# Swapping residues in a minibinder for serine O-acetyltransferase

The target is serine O-acetyltransferase from Bacteroidales.

Target sequence: MKAYWWYRYYKLGVKLGFTIGYNSLGYGVLIPHHGTIVVNGNARVGNFAVLHTCTCIAGKKEIGDYLYFSTGSQIVGNINLGDGITVASHSLVNHSEDSNLLLAGVPAVVKRLNYTKWPETDRVYNSRVQRVKTLFNRFYS

Starting binder: MSKLKELAKELAEEAVEFKKEKFKKLGIKNPKIKPFIIPLVDEDGNYFLEIIVLASKEGYGAISINWFEAPNKEDFEEVLKN

Co-folded model of the target and the binder:
């Protein structure tokens, strides 16, 4: 990457309150409210994440699609999470988990199995997911 | 209009649509839409693009982030020209 584009990305991050690796997220990522968000450049997060303010993804890790990452929560350590993970507010995730779970607490534990809050529980968000998928499918066709 | 520019426009329109009721509730009538297209070549030589859409007025709004592989070199090179 040329230094010019890195510098522009860096300046945008400073303006918005973000420290986010530009290759750390997929597409369809939504930040509903501006504020401080940290995503380590060695982390990889799948498509359609929702990242709320005061959240941090630290260290090298892989996280699947449809992460719902609520205010004040952290994911730390060199761990992996599956698809459809929901992290409740003010929680600290420090160990690997499979897919479709609700995680909560400090340290976080599985509160519900077979749980997919995002996008199934919100029609507006689900409609957004479908619209964005259609746009990218058309773009690659 | 190029396919890349059309995608950026459509993603910007989607960001406004997603937030339209919130903007209306707050009295924001014409939110500013600023798509940013950022090119990246990874360590293996693969071409990627990132589209960041800001739909806001005076610091309030929503942000959509879209990192994706460029489908061809021409789309990537179009970004470098601008």
């Amino acid at each position: 990457m040329k230094a010019y584009w890195w510098y522009r990305y860096y300046k945008l991050g400073v303006k918005l309150g973000f420290t986010i690796g530009y290759n750390s997220l997929g597409y369809g990522v939504l930040i509903p409210h501006h504020g401080t968000i940290v995503v380590n450049g060695n982390a990889r997060v799948g498509n359609f994440a929702v990242l709320h303010t005061c959240t941090c993804i630290a260290g090298k890790k892989e996280i699947g699609d449809y992460l719902y990452f609520s205010t004040g929560s952290q994911i730390v350590g060199n761990i992996n999470l599956g698809d459809g993970i929901t992290v409740a507010s003010h929680s600290l995730v420090n160990h690997s988990e499979d897919s479709n779970l609700l995680l909560a607490g400090v340290p976080a534990v599985v509160k519900r199995l077979n749980y997919t809050k995002w996008p199934e529980t919100d029609r507006v968000y689900n409609s957004r997911v479908q619209r964005v998928k259609t746009l990218f499918n058309r773009f690659y066709s | 209009m190029s396919k890349l520019k059309e995608l950026a426009k459509e993603l910007a329109e989607e960001a406004v649509e997603f937030k339209k009721e919130k903007f209306k509730k707050l009295g924001i009538k014409n939110p500013k839409i600023k798509p940013f297209i950022i090119p990246l070549v990874d360590e293996d030589g693969n071409y990627f693009l990132e589209i960041i859409v800001l739909a806001s007025k005076e610091g309030y709004g929503a942000i959509s982030i879209n990192w994706f592989e460029a489908p061809n070199k021409e789309d990537f090179e179009e970004v470098l020209k601008n």

Every structure and outcome here is a computer prediction, not a laboratory measurement.

## Trial 1: K25R and L40F

The binder's K25, in its first helix, has no lasting target contact, while L40, in its first strand, rests against target M1 and Y22. Do K25R and L40F weaken or strengthen the predicted grip?

They strengthen it, and this design becomes the running best. R25 grazes target V124, F40 lies against target Y9 and Y22, and binder G61 gains a backbone hydrogen bond with target H34. A ring may suit the tyrosines, but neither swap can be credited alone.

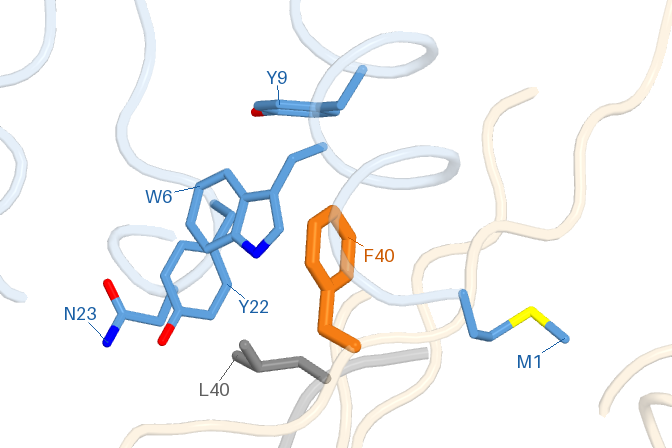
L40F near target M1, W6, Y9, Y22 and N23, with the old side chain gray, the new one orange and target residues blue. In every panel, a dashed line is a polar contact in that particular model; the discussion ignores those that don't recur across predictions.

## Trial 2: W67N

W67, in the binder's third strand, covers target Y22, N23, L25 and G26 and pairs with the backbone of G26. Does W67N damage binding?

It doesn't; predicted binding improves, and the swap joins the running best. N67 hydrogen-bonds to target N23 and the backbone of L25, and its own backbone pairs with both G26 and Y27. This target loop offers exposed polar groups, which a small amide probably satisfies better than a bulky ring.

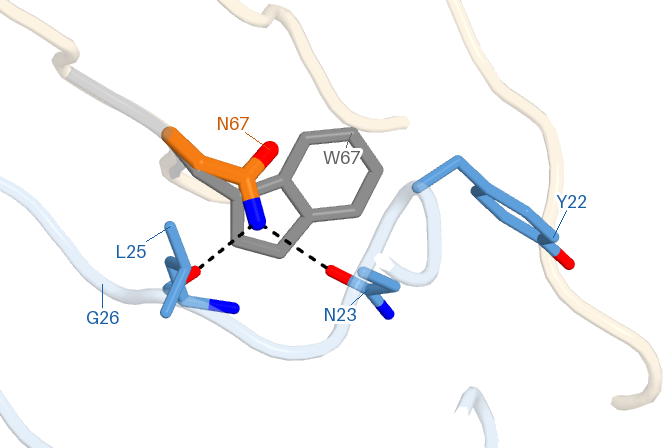
W67N beside target Y22, N23, L25 and G26.

## Trial 3: F40W and I52T

Binder F40 contacts target M1, Y9 and Y22, and I52, in the second strand, contacts target L12. Do F40W and I52T affect binding?

They seem to: predicted binding weakens, so both are dropped. W40 trades target Y9 for N23 and bonds to the backbone of Y22, while T52 hardly reaches target L12. The larger ring may fit poorly, or threonine may leave a greasy patch uncovered.

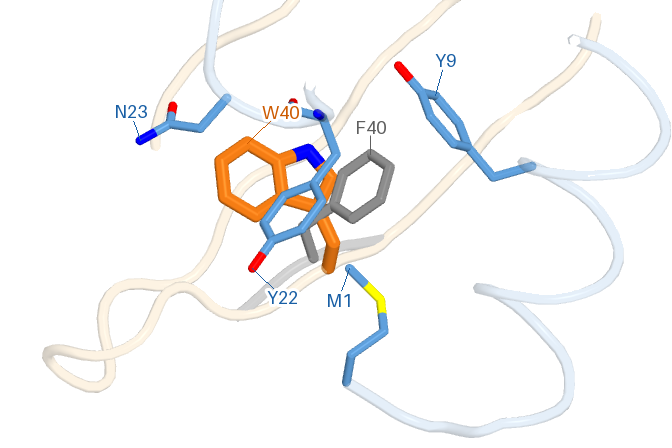
F40W among target M1, Y9, Y22 and N23.

## Trial 4: F18W and P39M

The binder's F18, in the first helix, sits against target L30, Y125 and R128; P39, in the first strand, meets target W5. Are F18W and P39M a good idea or a bad one?

A bad one; predicted binding drops, and the running best stands. W18 adds target V124 to its neighbors and M39 still meets W5, though binder F40 leaves target M1. The contacts offer no clear explanation.

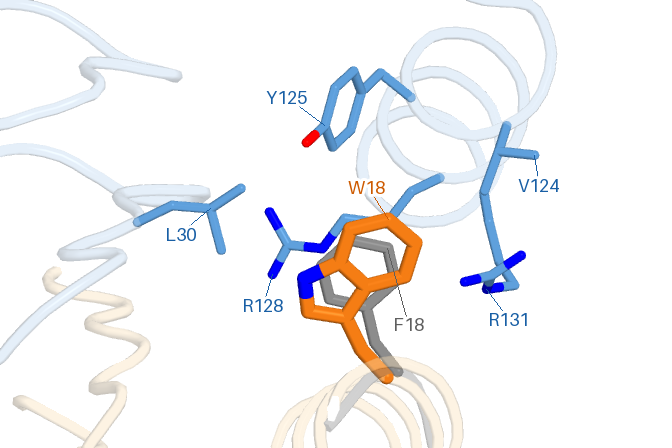
F18W with target L30, V124, Y125, R128 and R131.

## Trial 5: V41T and E50V

Binder V41, in the first strand, skims target M1 and Y22, while E50, in the second, lies against target Y9. Do V41T and E50V loosen or tighten the grip?

Neither; the predicted grip is essentially unchanged, and the swaps are not kept. Both new residues only brush target Y22, so these side chains probably contribute little here.

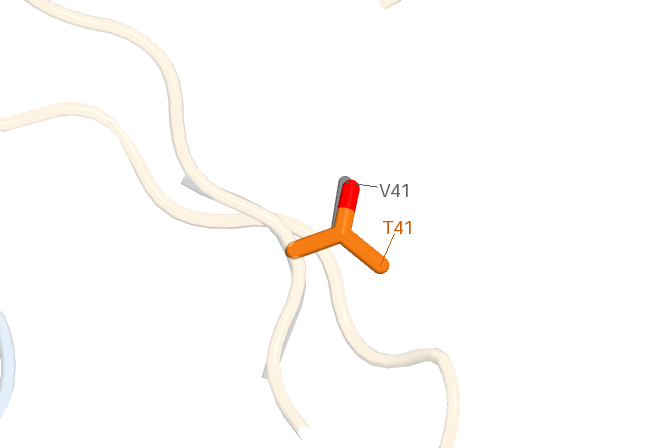
V41T, with no target residue close enough to be drawn.

## Trial 6: L4H

L4, near the start of the binder's first helix, leans on target F139. Does L4H harm binding?

It does; predicted binding suffers, and leucine stays. H4 hydrogen-bonds to target Y140 but gives up F139, and binder N67 loses its backbone bond with target Y27. The new polar contact apparently cannot replace hydrophobic packing on an aromatic ring.

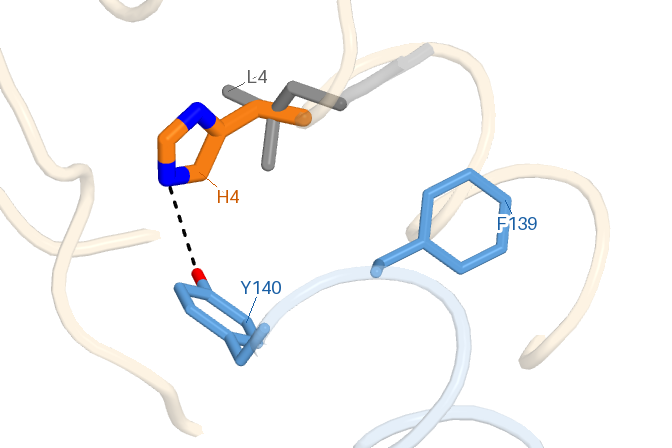
L4H beside target F139 and Y140.

## Trial 7: P39M and S64A

Binder P39 rests on target W5, and S64, in the third strand, lightly touches target V29, L30 and R128. Do P39M and S64A change how the binder binds?

They don't appear to in the prediction, and neither is kept. Both positions retain their neighbors, and the serine hydroxyl looks dispensable. Since P39M is tolerated here, F18W becomes the likelier cause of the loss in trial 4.

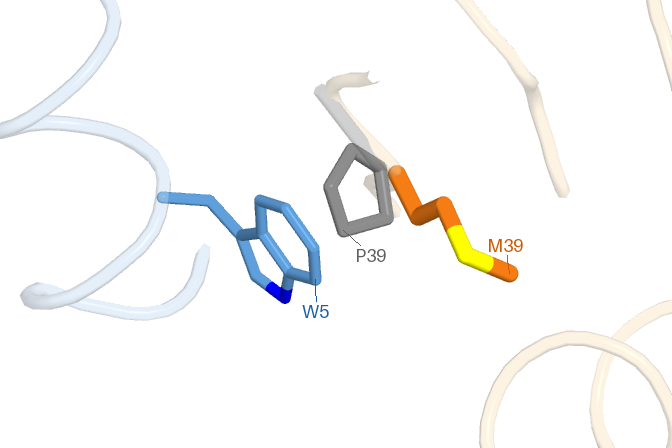
P39M against target W5.

## Trial 8: P39I and A62S

With binder P39 on target W5, and third-strand A62 just reaching target I31 and P32, are P39I and A62S a good move or a bad one?

A bad one; predicted affinity falls, and both are discarded. The new residues keep the same neighbors. Elsewhere, binder R25 gains a salt bridge with target D122, but binder K22 loses its bond to the backbone of target P32 and binder I63 leaves target L16. A small shift in seating may be responsible, with neither swap singled out.

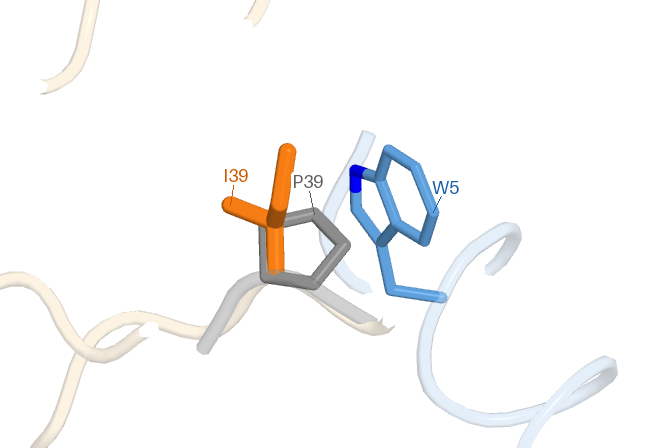
P39I against target W5.

## Trial 9: D42N

D42, in the binder's first strand, makes only glancing contact with target Y22 and N23. Does D42N weaken or strengthen the grip?

Neither; the modelled grip stays much the same, so the running best keeps D42. Asparagine touches the same residues just as lightly, suggesting that the negative charge matters little here.

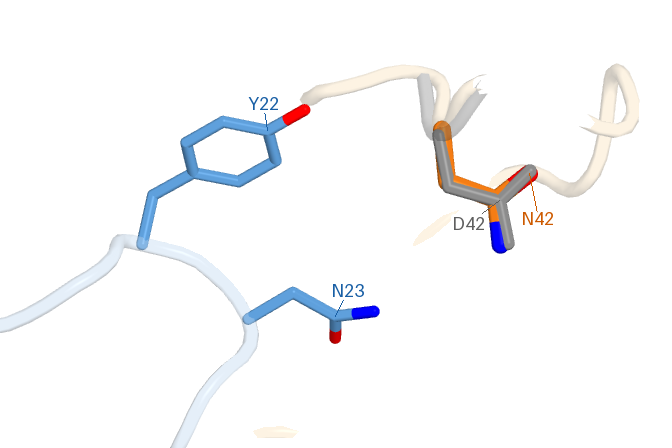
D42N near target Y22 and N23.

## Trial 10: G61L and F68I

In the binder's third strand, G61 pairs with the backbone of target H34, and F68 presses on target F136. Do G61L and F68I damage binding?

They do; predicted binding suffers, and the pair is dropped. I68 holds F136 and adds target Y27, but L61 has no stable contact, and binder I65 loses its backbone bond with target G28. Replacing a flexible glycine with leucine may disturb the pairing along this strand.

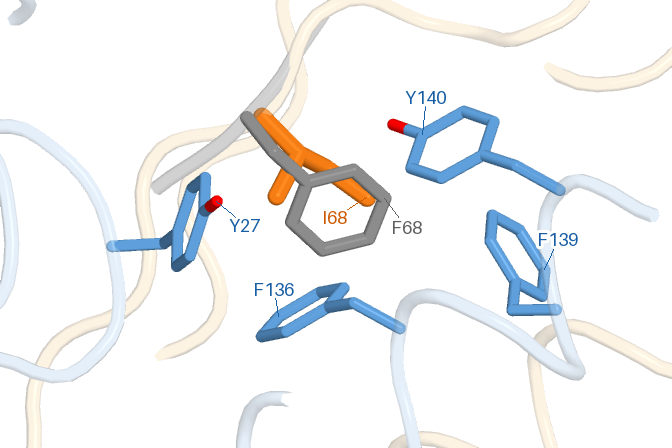
F68I with target Y27, F136, F139 and Y140.

## Trial 11: L7W and E10L

On the binder's first helix, L7 nestles against target L135, F136 and F139, while E10 touches L135 and forms a salt bridge with target R138. Do L7W and E10L affect binding?

They seem to: predicted binding weakens, and neither is kept. W7 has the same partners, and L10 keeps L135 but cannot form the salt bridge. The lost charge pair, crowding by tryptophan, or both could explain the result.

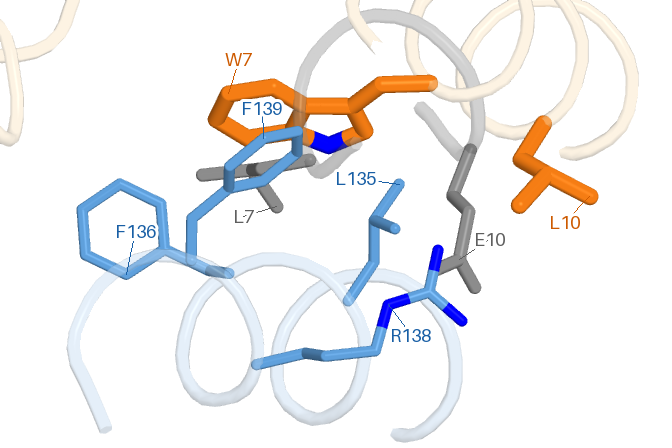
L7W and E10L with target L135, F136, R138 and F139, the old binder laid onto the new pose.

## Trial 12: K3L and F18L

In the same helix, binder K3 lies on target F139, and binder F18 on target L30, Y125 and R128. Are K3L and F18L a good idea or a bad one?

A very bad one; predicted binding drops sharply, and both are rejected. L3 still meets F139, but L18 no longer reaches target R128, and binder E14 loses its salt bridge to that arginine. The phenyl ring may help hold R128 in place, though the paired swaps leave this unproven.

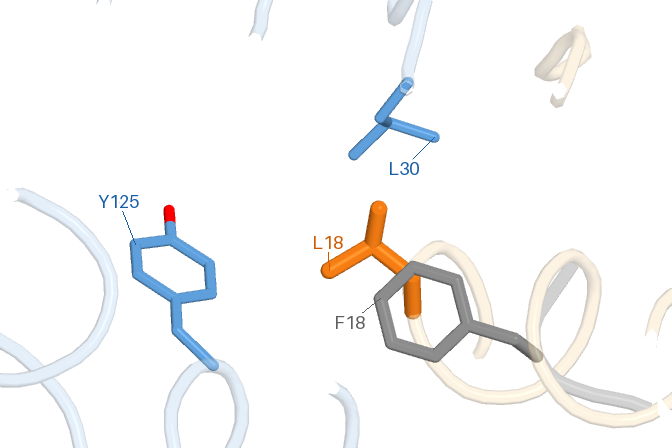
F18L with target L30 and Y125, the old binder laid onto the new pose.

## Trial 13: R25L and A62G

Binder R25 grazes target V124, and binder A62 skims target I31 and P32. Do R25L and A62G loosen or tighten the grip?

Neither; the predicted grip is about the same, and the running best stands. The new leucine also only grazes V124. The backbone of G62 bonds to target H34 as binder G61 lets go of it, so one link may simply replace the other.

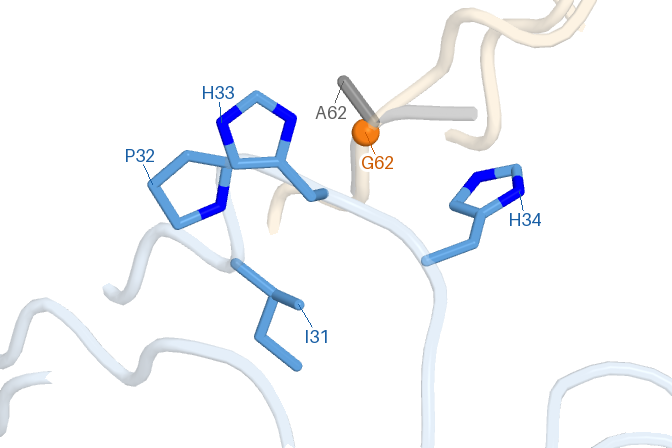
A62G beside target I31, P32, H33 and H34.

## Trial 14: F40G and I63V

Binder F40 covers target M1, Y9 and Y22. I63, in the third strand, contacts target L16, F18, I31 and H34 and pairs with the backbone of I31. Do F40G and I63V harm binding?

They don't; predicted binding improves, and both enter the running best. V63 keeps target F18 and the backbone pairing. The backbones of binder G40 and I38 now bond to target Y22, and that of binder I37 to target R8. A ring at position 40 is evidently not essential: removing it may let the first strand settle closer, although valine's share of the gain is unknown.

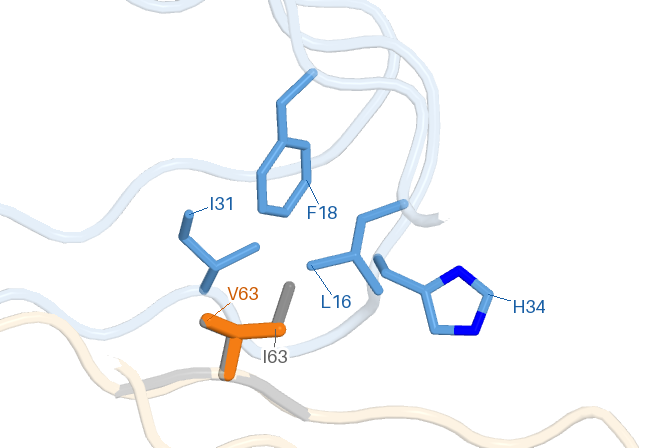
I63V among target L16, F18, I31 and H34.

## Trial 15: N66H

N66, in the binder's third strand, lies against target Y27 and hydrogen-bonds to the backbone of target G28. Does N66H affect binding?

It doesn't appear to in the prediction, so N66 stays. Histidine preserves both interactions and adds target V132. Either side chain can donate a hydrogen bond, which may be what this spot mainly needs.

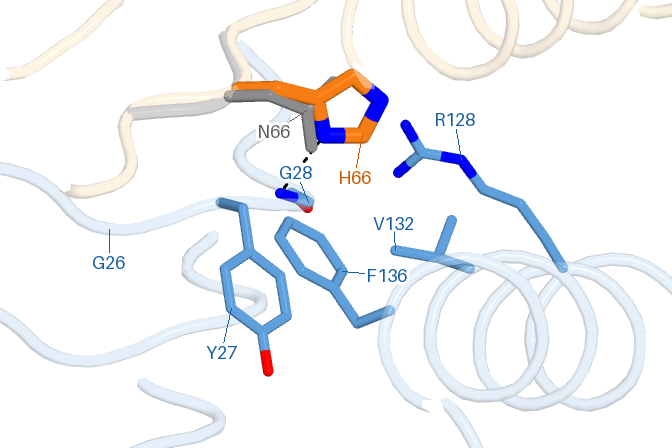
N66H with target G26, Y27, G28, R128, V132 and F136.

## Trial 16: K22M and L54T

Binder K22, in the first helix, bonds to the backbone of target P32, and L54, in the second strand, touches target L16. Are K22M and L54T a good move or a bad one?

Neither, really; predicted binding holds steady, and they are not carried forward. M22 exchanges the hydrogen bond for packing on target Y125, and T54 still reaches L16. Binder R25 also gains a salt bridge with target D122, so gains and losses may cancel.

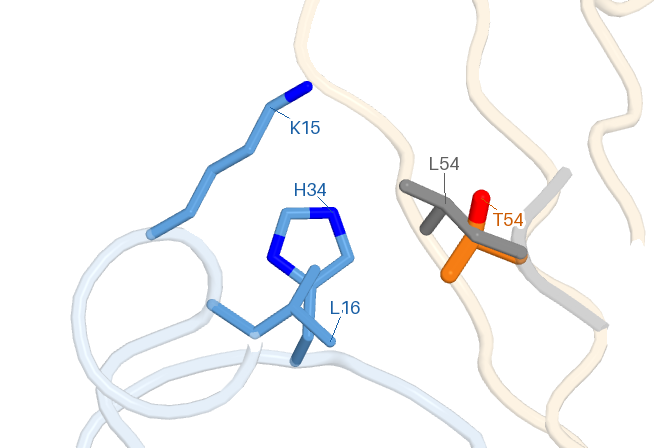
L54T near target K15, L16 and H34.

## Trial 17: V41W

Binder V41 now brushes target K2 and W5. Does V41W weaken or strengthen the grip?

Neither; the computed grip is essentially unchanged, and valine remains. W41 settles against both residues and its backbone bonds to K2. However, binder F76 leaves target W5 and binder I37 loses its bond to target R8, so the large ring seems to redistribute contact.

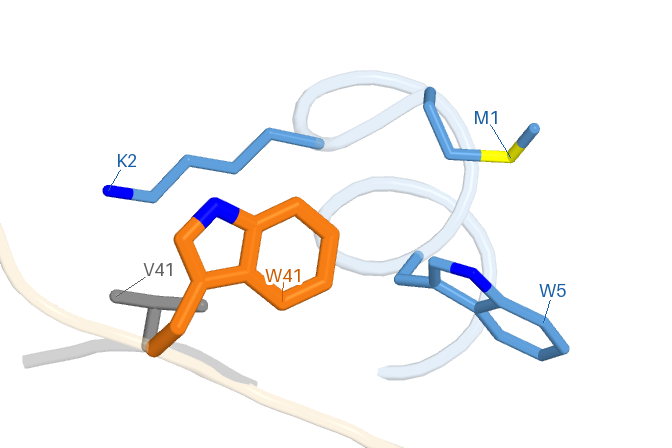
V41W with target M1, K2 and W5.

## Trial 18: F68L and E69A

At the end of the binder's third strand, F68 rests on target F136, and the backbone of E69 bonds to target Y140. Do F68L and E69A damage binding?

They don't; predicted binding is stable, though neither is adopted. L68 contacts both F136 and Y140, while A69 loses the hydrogen bond. Leucine appears to supply enough hydrophobic surface here.

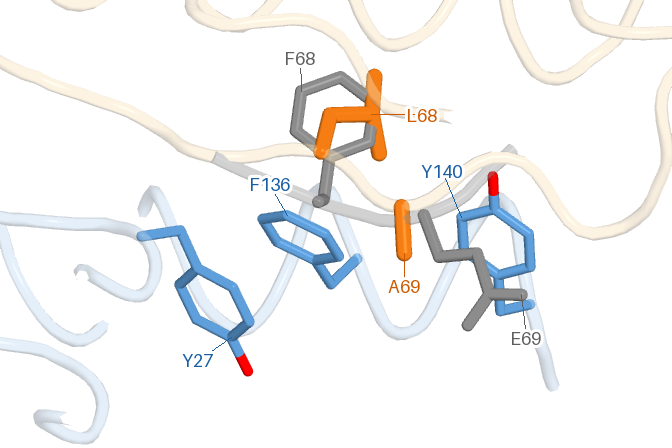
F68L and E69A with target Y27, F136 and Y140.

## Trial 19: F68I and L80A

Binder F68 sits on target F136, and L80, in the second helix, on target W5. Do F68I and L80A change binding?

They don't appear to in the prediction, and the running best stands. Both smaller residues keep their partners. This tolerance for isoleucine points toward G61L as the trouble in trial 10, although the surrounding design has changed since then.

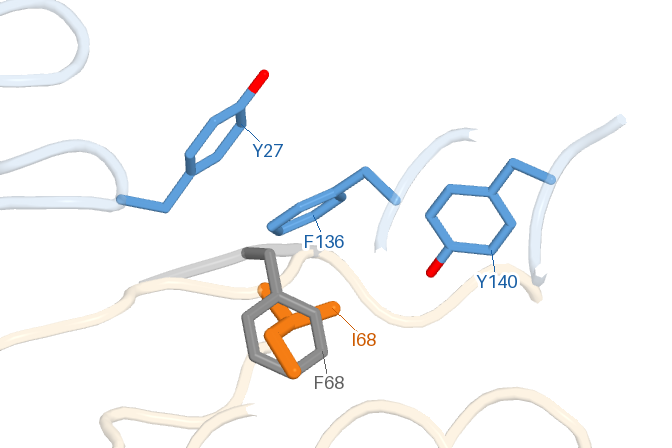
F68I with target Y27, F136 and Y140.

## What this target wants from a binder

The overall best is the design from trial 14, carrying K25R, L40G, I63V and W67N. It is predicted to bind far better than the starting binder, with a confidently modelled interface.

Final binder: MSKLKELAKELAEEAVEFKKEKFKRLGIKNPKIKPFIIPGVDEDGNYFLEIIVLASKEGYGAVSINNFEAPNKEDFEEVLKN

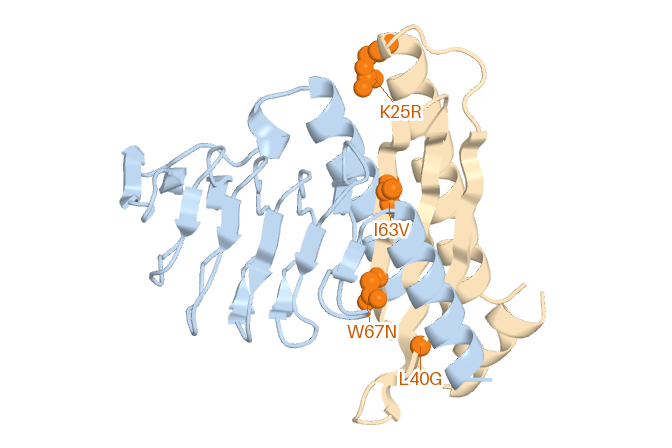
The final complex, with the target pale blue, the binder pale orange and side chains that differ from the start as orange spheres.

Along the binder's first helix, the predictions favor leucines at 4, 7 and 11 against the hydrophobic patch of target L135, F136 and F139. They also favor glutamates beside it, with E10 facing target R138 and E14 facing target R128 and R131. Binder F18 is best left as phenylalanine, since designs with either a larger or a smaller residue there fare worse.

The third strand relies on backbone pairing, from binder G61, V63, I65 and N67 to target H34, I31, V29, G28 and G26. The predictions favor glycine at 61, a hydrogen-bond donor at 66 and asparagine over tryptophan at 67. Position 68 accepts several hydrophobic side chains.

On the first two strands, the favored design has hydrophobic F36, I38, P39 and I52 against target W5, Y9 and L12, with glycine at 40 allowing backbone contact with target Y22. Binder positions 25, 41, 42 and 64 look tolerant.

The predictions argue against histidine at 4 and, less certainly because those swaps came in pairs, against threonine at 52, losing the glutamate salt bridges, and adding bulk at 7, 18 or 61. None of the tryptophans introduced yields a predicted gain, so a close fit with satisfied backbone groups appears to matter more than side-chain size.